# Designing a nanobody against a ribonuclease P protein

Target, the ribonuclease P protein component from Actinomycetes: MLDHGQRIHRSADFGAAIRRGRRVSRGGLVMHVQERIGRSEPTRCGFVVSKSVGGSVVRHRVTRQLRHLCHDHYASFAPGSIVVVRALPSAATHSFSQLSANFESILEKFRNGRPRGN

Starting nanobody, numbered sequentially along the chain: EVQLVESGGGLVQAGGSLRLSCAASGFTIIDWNTYWYRQAPGKEREWVAAILIIFGPKYADSVKGRFTISRDNSKNTVYLQMNSLKPEDTAVYYCNVIRTKGIKKLYSYWGQGTQVTVSS

Structure prediction before any mutation:
């Protein structure tokens, strides 16, 4: 569970991560990550689950599942990072284990896209 | 029990090169964000370079193009290759590793530092 300081509360923070962050997608998820160096504050996560994903019940379920996944992988992000996870319509029909696998695949793609360095 | 041991510092002429090592024991370094900082006498500690868990190397503007951070997972060690050294690079260089666990736990460990002196 993310605490209050780990949630993105302002649209400017969302916009900054989307415009300046790195972007990777897989399996109905799109993730934007903006790293900030030398920070000691917690990573903050935000979620974009639009009406195209489904009705209110579906959108709330998907958001809760993605929030849980961000918490489970919190250590993968540098302190002070801003992470935005967007659900595409196909995410509505995915089980939690499918969402988890796609989330992990996105993180692996971020690692594989790194500049050379050992 | 976590230990970080920096090594590779020394005296070098301007334009020369050094490679610093940050060897980890008690944990697996690939699972942590690793940072190099430096502190010159009478100045505040400043960030130099980082190699992050899911992102590759980052550099301060003052060292970009001259310094390269890398990781050798088989030796559980992070390196800082310093080329084209200048007298203003003179400082004690520190290795710092950071990891979060759960919502509220942040783990941060520092090495003891290694002196780099660049003579003109």
């Amino acid at each position: 569970m993310l605490d209050h300081g780990q949630r993105i509360h302002r649209s400017a923070d969302f916009g900054a991560a989307i415009r300046r962050g790195r972007r990777v997608s897989r399996g109905g998820l799109v993730m934007h990550v903006q790293e900030r160096i030398g920070r000691s504050e917690p990573t903050r996560c935000g979620f974009v689950v639009s009406k195209s994903v489904g009705g209110s019940v579906v959108r709330h379920r998907v958001t809760r599942q993605l929030r849980h996944l961000c918490h489970d992988h919190y250590a993968s992000f540098a302190p002070g990072s801003i992470v935005v996870v967007r659900a595409l319509p196909s995410a509505a029909t995915h089980s939690f284990s499918q969402l988890s696998a796609n989330f992990e695949s996105i993180l692996e793609k971020f690692r594989n896209g790194r500049p050379r360095g050992n | 029990e976590v230990q970080l041991v920096e090594s590779g510092g020394g005296l070098v002429q301007a334009g020369g090169s050094l490679r610093l090592s940050c060897a980890a024991s008690g944990f697996t370094i690939i699972d942590w964000n690793t940072y190099w900082y430096r502190q010159a006498p009478g100045k505040e500690r400043e960030w130099v370079a980082a190699i992050l868990i899911i992102f590759g190397p980052k550099y301060a503007d003052s060292v970009k193009g001259r310094f390269t951070i890398s990781r050798d997972n088989s030796k559980n060690t992070v390196y800082l290759q310093m080329n084209s050294l200048k007298p203003e690079d003179t400082a004690v260089y520190y290795c710092n590793v950071i990891r979060t666990k759960g919502i509220k736990k942040l783990y941060s460990y520092w090495g003891q530092g290694t002196q780099v002196t660049v003579s003109s």

All structures here are modeled, and every verdict on binding is a prediction drawn from them, not a measurement.

## Trial 1

Does mutating the binder's leucine 52 to tryptophan, in CDR2, make it stickier?

Prediction: No, less sticky. Neither version settles into a reliable pose, so contacts cannot explain the drop. The starting design remains the incumbent, the best so far.

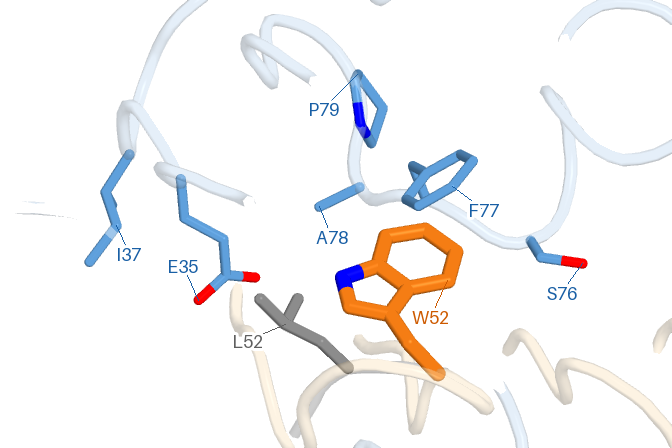
Leucine 52 to tryptophan near target Glu35 and Ile37, with the old side chain gray, the new orange and target residues blue. Here and below, any dashes link polar atoms that lie close in one sampled model; the text counts only contacts that most of the models share.

## Trial 2

If built, would a variant changing CDR2's isoleucine 54 to asparagine outbind the incumbent?

Prediction: Probably not; it would fall short. A polar amide replaces a hydrophobic side chain, but placement stays too uncertain to show why that loses.

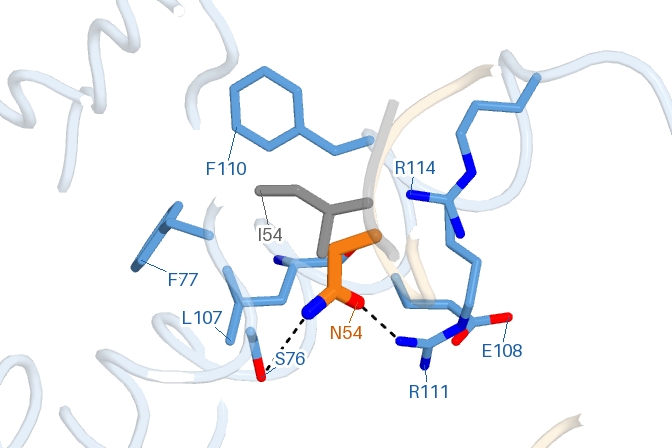
Isoleucine 54 to asparagine near target Phe77, Leu107 and Phe110.

## Trial 3

Does threonine 100 to isoleucine, in CDR3, compromise binding?

Prediction: Yes, it does. The mutation trades a hydroxyl for more hydrocarbon, and the pose remains unresolved.

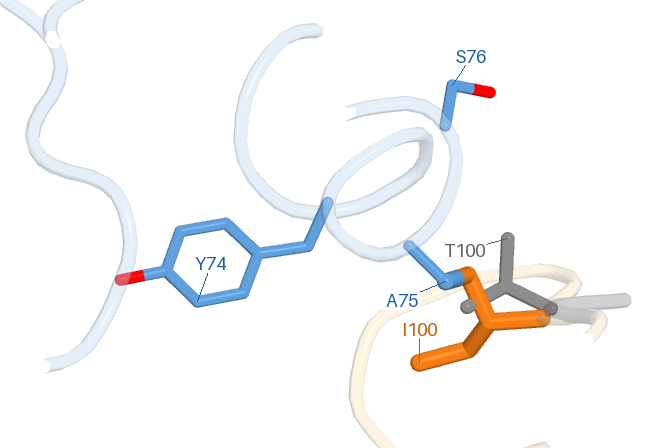
Threonine 100 to isoleucine near target Tyr74 and Ala75, with the old binder overlaid on the new pose.

## Trial 4

Would glycine 56 to leucine, in CDR2, hurt binding?

Prediction: Yes, it should hurt. Losing glycine restricts the backbone, though without a trustworthy pose that explanation is a guess.

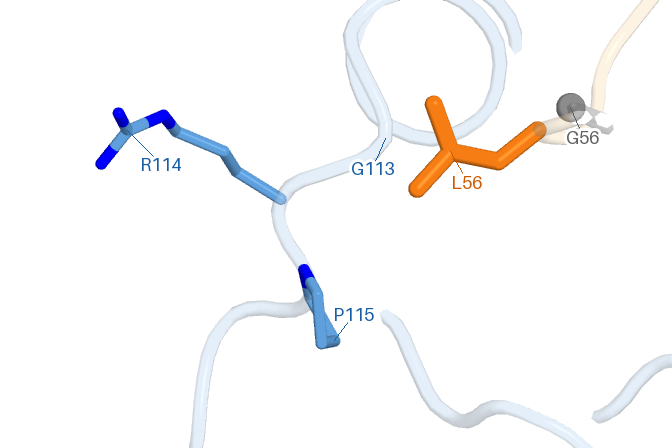
Glycine 56 to leucine near target Arg114 and Pro115.

## Trial 5

Does leucine 106 to proline, in CDR3, do anything to binding?

Prediction: Yes, it weakens it. Proline removes a backbone hydrogen-bond donor, but no dependable contacts reveal whether that matters.

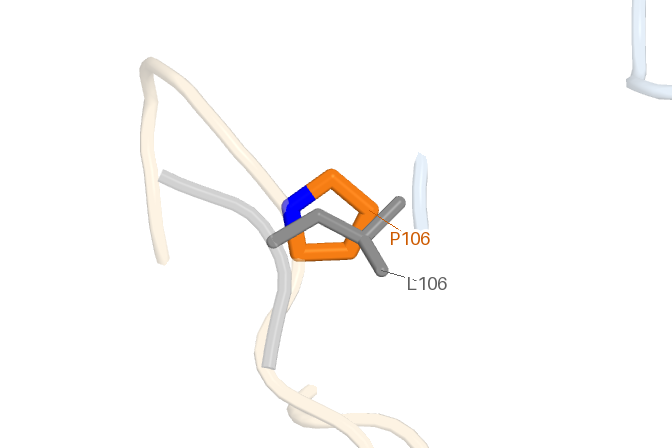
Leucine 106 to proline, with the old binder overlaid on the new pose and no target residue close enough to draw.

## Trial 6

Do leucine 52 to tryptophan and phenylalanine 55 to arginine, both in CDR2, make the binder stickier?

Prediction: No, less sticky. Tryptophan already loses alone, and adding arginine supplies no convincing pose.

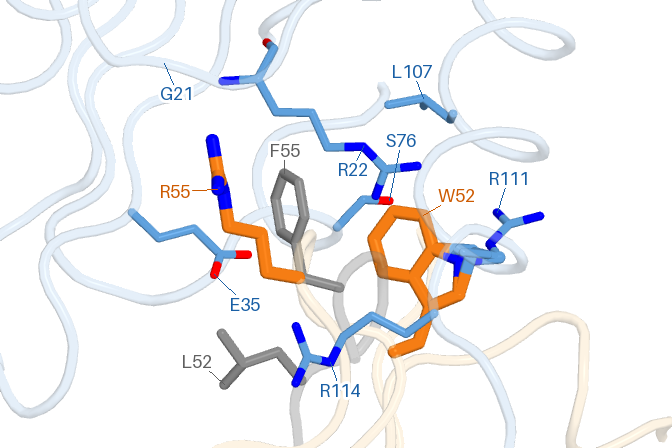
Leucine 52 to tryptophan and phenylalanine 55 to arginine near target Arg22, Glu35 and Arg114.

## Trial 7

Would a variant with alanine 50 to glycine and leucine 52 to glutamate, both in CDR2, beat the incumbent?

Prediction: Probably not; it would bind less well. Placement is still uncertain, and the two effects cannot be separated.

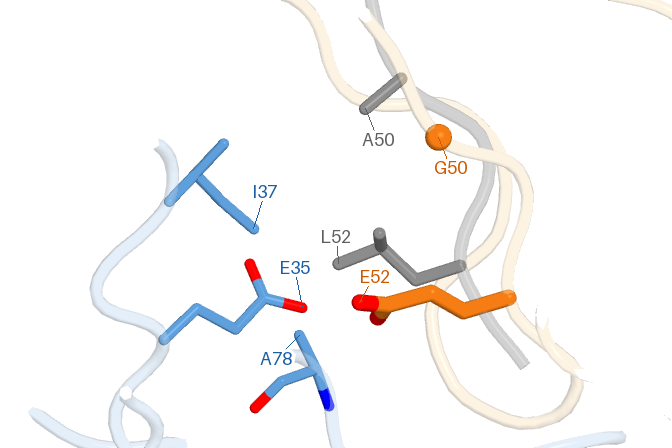
Alanine 50 to glycine and leucine 52 to glutamate near target Glu35 and Ile37.

## Trial 8

Does leucine 52 to threonine compromise binding?

Prediction: No, it is a large improvement. A credible pose appears, with the binder's Thr52 resting against the target's Glu35 and hydrogen bonding to it. A small hydroxyl-bearing residue plausibly suits this carboxylate better than leucine, bulky tryptophan or like-charged glutamate. This becomes the incumbent.

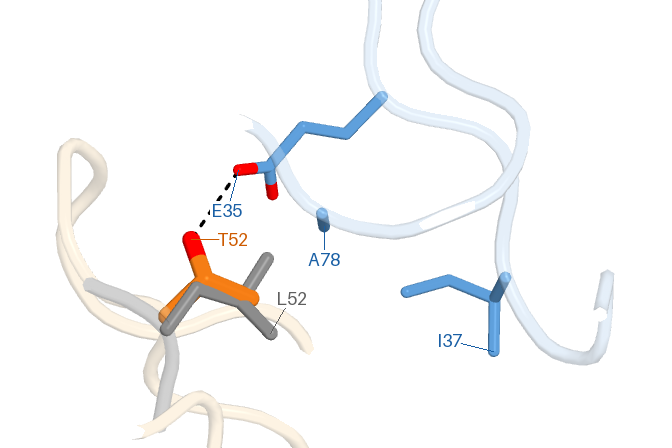
Leucine 52 to threonine near target Glu35, Ile37 and Ala78.

## Trial 9

Would phenylalanine 55 to proline hurt binding?

Prediction: Yes, badly. The incumbent's Phe55 lies against the target's Arg22, Val33, Glu35 and Phe110, and with proline the pose is no longer reliable. Proline probably cannot cover that broad surface and may also distort the loop.

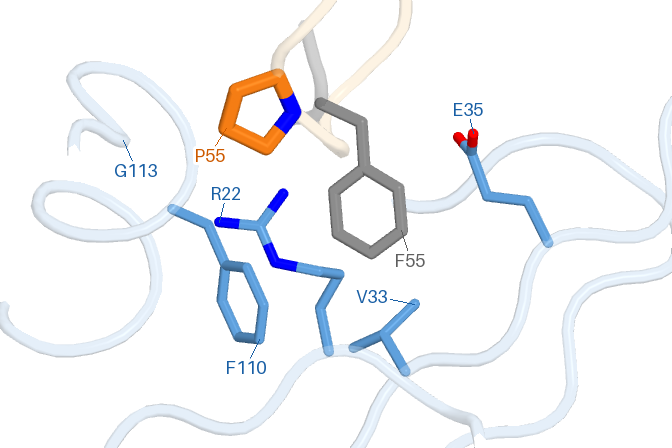
Phenylalanine 55 to proline near target Arg22, Val33, Glu35 and Phe110.

## Trial 10

Does glycine 102 to serine, in CDR3, affect binding at all?

Prediction: Not really; it is about neutral. Either residue only grazes the target's Tyr74, and the incumbent keeps glycine.

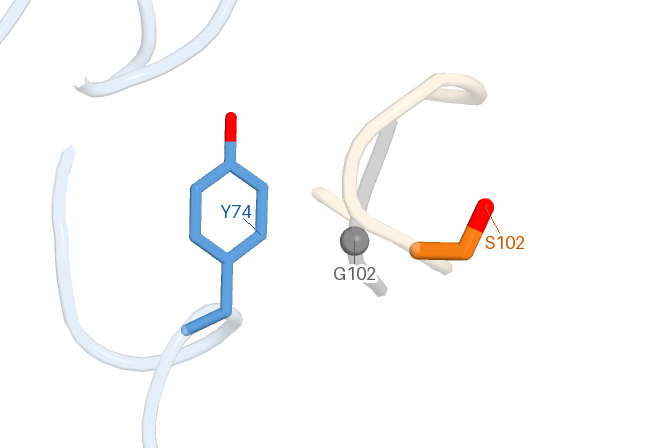
Glycine 102 to serine beside target Tyr74.

## Trial 11

Do lysine 58 to tyrosine, in CDR2, and threonine 100 to alanine make the binder stickier?

Prediction: Yes, stickier. Lys58 only brushes the target's Glu35 and Ile37, whereas Tyr58 packs against both and hydrogen bonds to Glu35, as suits a ring tipped with a hydroxyl. Position 100 moves from the target's Pro79 to its Tyr74.

The binder's Tyr35 and Ala50 also meet Ile37, and its Thr52 gains a backbone hydrogen bond with target Arg114, while its Ile54 leaves target Val33. Neither mutation can claim sole credit, and both enter the incumbent.

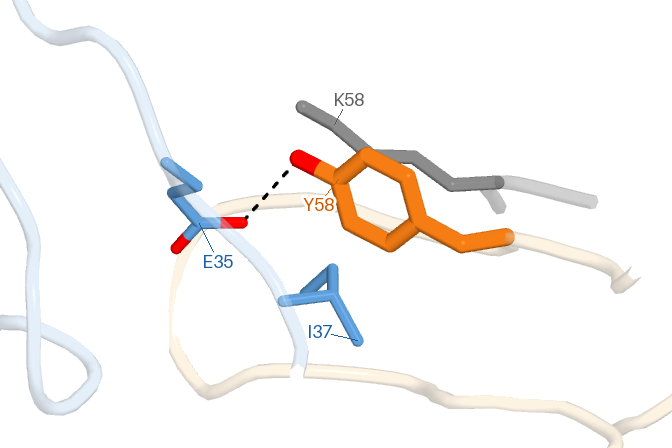
Lysine 58 to tyrosine near target Glu35 and Ile37.

## Trial 12

Would a variant with alanine 50 to isoleucine and threonine 52 to lysine outbind the incumbent?

Prediction: Probably not; it would fall far short. Ala50 sits against the target's Ile37 and Thr52 bonds to its Glu35, but the variant has no dependable pose. Although lysine could pair with glutamate, either larger residue may crowd the site.

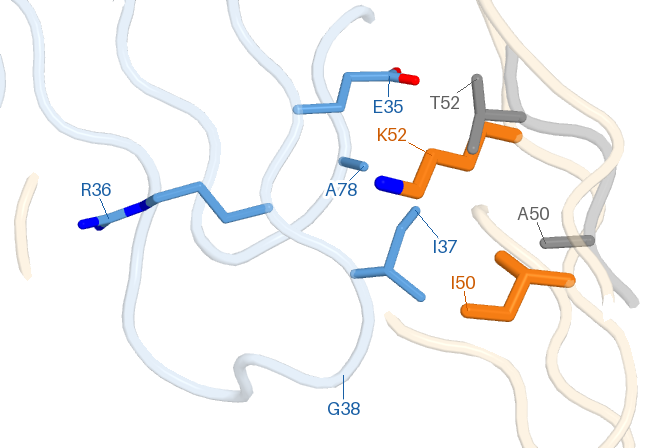
Alanine 50 to isoleucine and threonine 52 to lysine near target Glu35 and Ile37.

## Trial 13

Does glycine 102 to serine compromise binding in the current incumbent?

Prediction: No, it improves it. Ser102 still only skims the target's Tyr74, but the binder's Ala100 gains a backbone-to-backbone hydrogen bond with target Ala75, and its Ile103 shifts from target His71 to Pro42. Serine may favor a loop shape that becomes useful only after trial 11's mutations. It is carried forward.

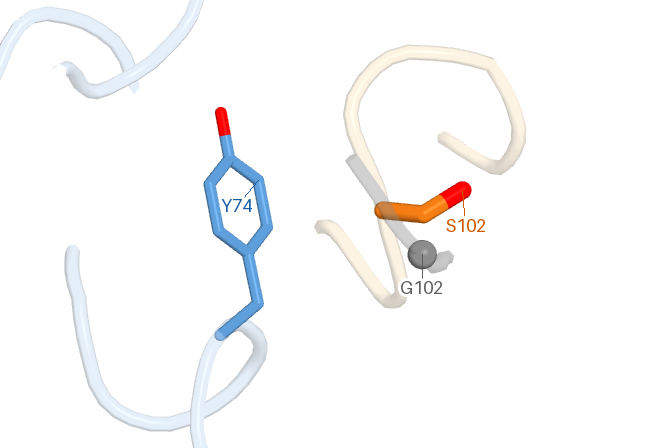
Glycine 102 to serine beside target Tyr74.

## Trial 14

Would isoleucine 54 to arginine, with glycine 56 to aspartate, hurt binding?

Prediction: Yes, severely. Ile54 nestles against the target's Phe77, Phe110 and Arg111, Gly56 lightly touches its Arg114 and Pro115, and the variant loses any clear placement. A positive charge seems ill-suited to two aromatic rings beside an arginine, though losing glycine could also be responsible.

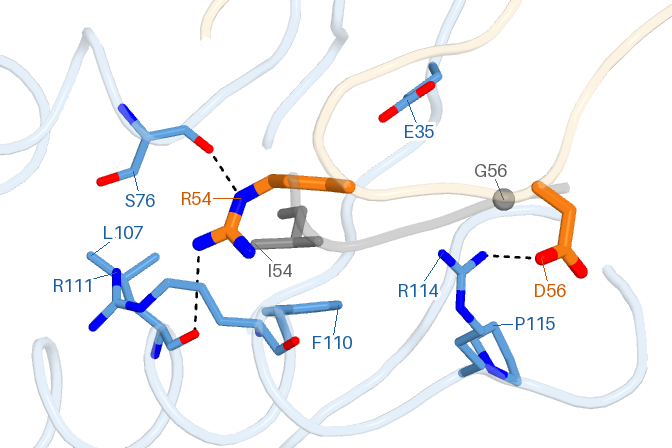
Isoleucine 54 to arginine and glycine 56 to aspartate near target Phe110, Arg111 and Arg114.

## Trial 15

Does tyrosine 35 to serine, in CDR1, do anything to binding?

Prediction: Yes, it weakens it. The binder's Tyr35 leans on the target's Ile37, while serine makes no lasting contact, presumably being too short. The binder's Ala50 also loses Ile37, and its Ser70 parts from target Gly117.

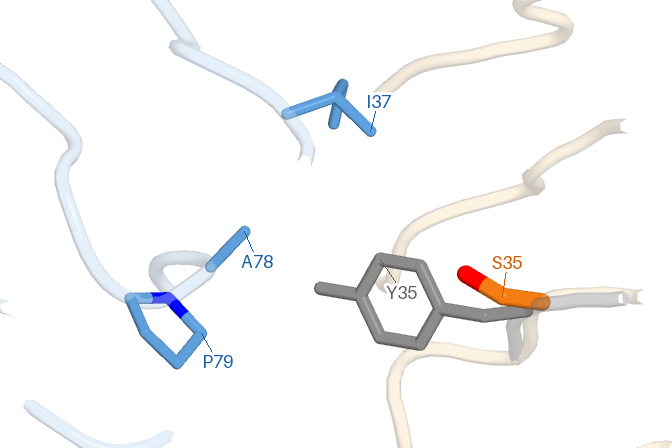
Tyrosine 35 to serine near target Ile37, Ala78 and Pro79.

## Trial 16

Do threonine 52 to isoleucine and glycine 56 to asparagine make the binder stickier?

Prediction: No, far less sticky. The pose becomes uncertain. Isoleucine branches like threonine but lacks a hydroxyl for the target's Glu35, a likely cost, although asparagine may share the blame.

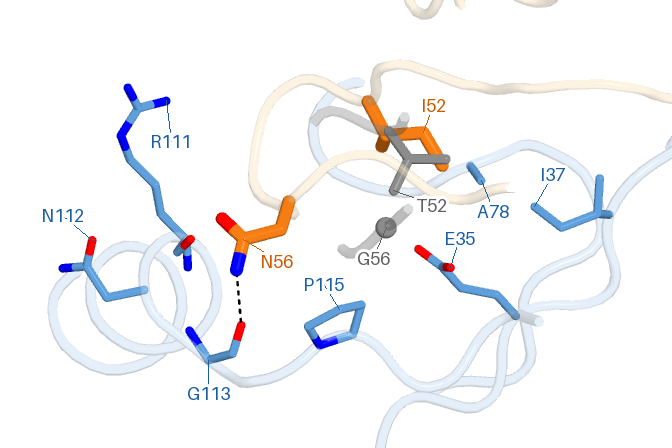
Threonine 52 to isoleucine and glycine 56 to asparagine near target Glu35 and Pro115.

## Trial 17

Would a variant with glycine 56 to serine and tyrosine 58 to tryptophan beat the incumbent?

Prediction: Probably not; it would trail by a wide margin. Trp58 keeps tyrosine's hydrogen bond to the target's Glu35 and its packing on Glu35 and Ile37, while Ser56 presses more closely on target Arg114. The binder's Ile103 gains target Gln6, but its Pro57 and Ser70 lose target Pro115 and Gly117. These shifts do not clearly explain so large a drop.

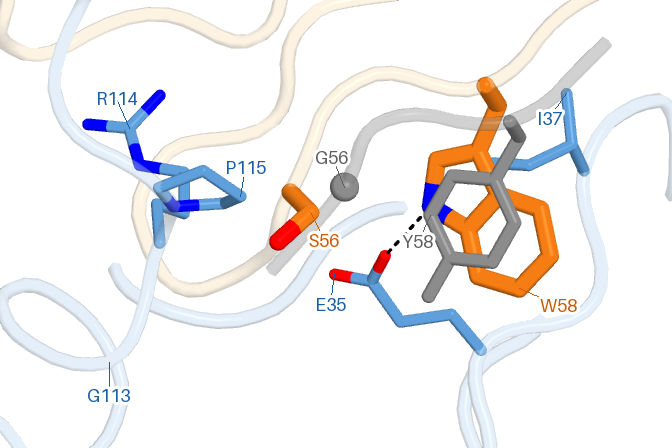
Glycine 56 to serine and tyrosine 58 to tryptophan near target Glu35, Ile37 and Arg114.

## Trial 18

Do isoleucine 54 to leucine and isoleucine 103 to proline, in CDR2 and CDR3 respectively, compromise binding?

Prediction: No, they improve it. Leu54 keeps the target's Phe77 and Phe110 and exchanges Arg111 for Leu107, a more uniformly hydrophobic setting. Pro103 keeps target Pro42 and adds Tyr74, whose aromatic face is a natural partner for proline. Either could drive the gain, and both are kept.

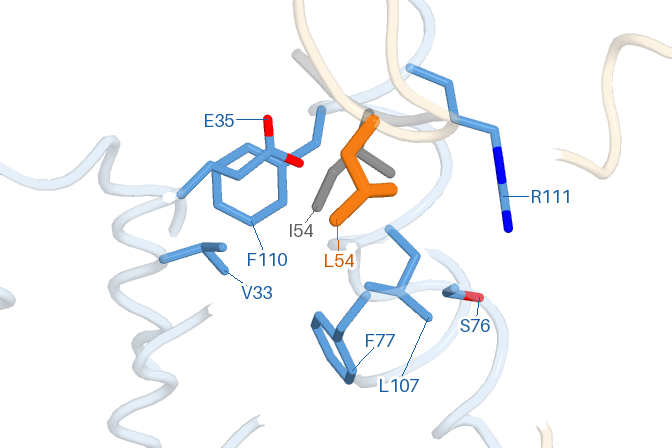
Isoleucine 54 to leucine near target Phe77, Leu107 and Phe110.

## The resulting design

The best design overall carries Thr52, Leu54, Tyr58, Ala100, Ser102 and Pro103. It has a well-defined modeled interface and is predicted to bind far better than the start.

Final sequence: EVQLVESGGGLVQAGGSLRLSCAASGFTIIDWNTYWYRQAPGKEREWVAAITILFGPYYADSVKGRFTISRDNSKNTVYLQMNSLKPEDTAVYYCNVIRAKSPKKLYSYWGQGTQVTVSS

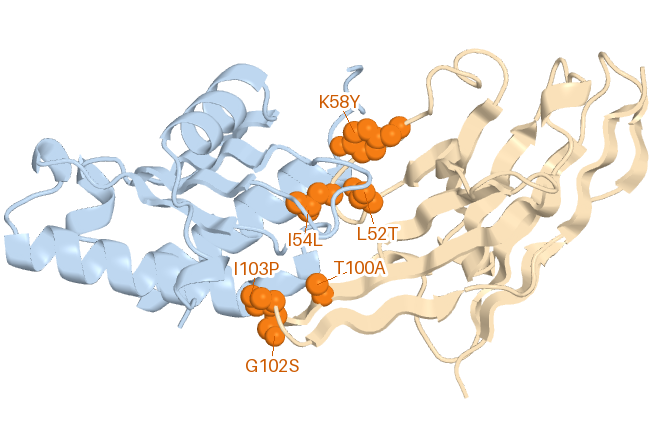
The final complex, with the target pale blue, the binder pale orange and side chains differing from the start as orange spheres.

## What this target wants

The predictions favor an interface led by CDR2. The target's Glu35 takes hydrogen bonds from a small hydroxyl residue at binder position 52 and a tyrosine at 58. Its neighbor Ile37 is covered by the binder's Tyr35, Trp47, Ala50 and Tyr58. Binder position 54 suits an aliphatic side chain against target Phe77, Leu107 and Phe110, and position 55 a broad aromatic ring across target Arg22, Val33, Glu35 and Phe110.

In CDR3, the models favor compact residues near the target's Tyr74: Ala100, bonded through its backbone to target Ala75, followed by Ser102 and Pro103.

They argue against larger or charged residues at binder position 52, polar ones at 54, proline at 55 and serine at 35. Every variant replacing Gly56 also loses. Several of these warnings rest on paired mutations or uncertain poses, so the evidence is firmest for keeping Thr52, Phe55 and Tyr35.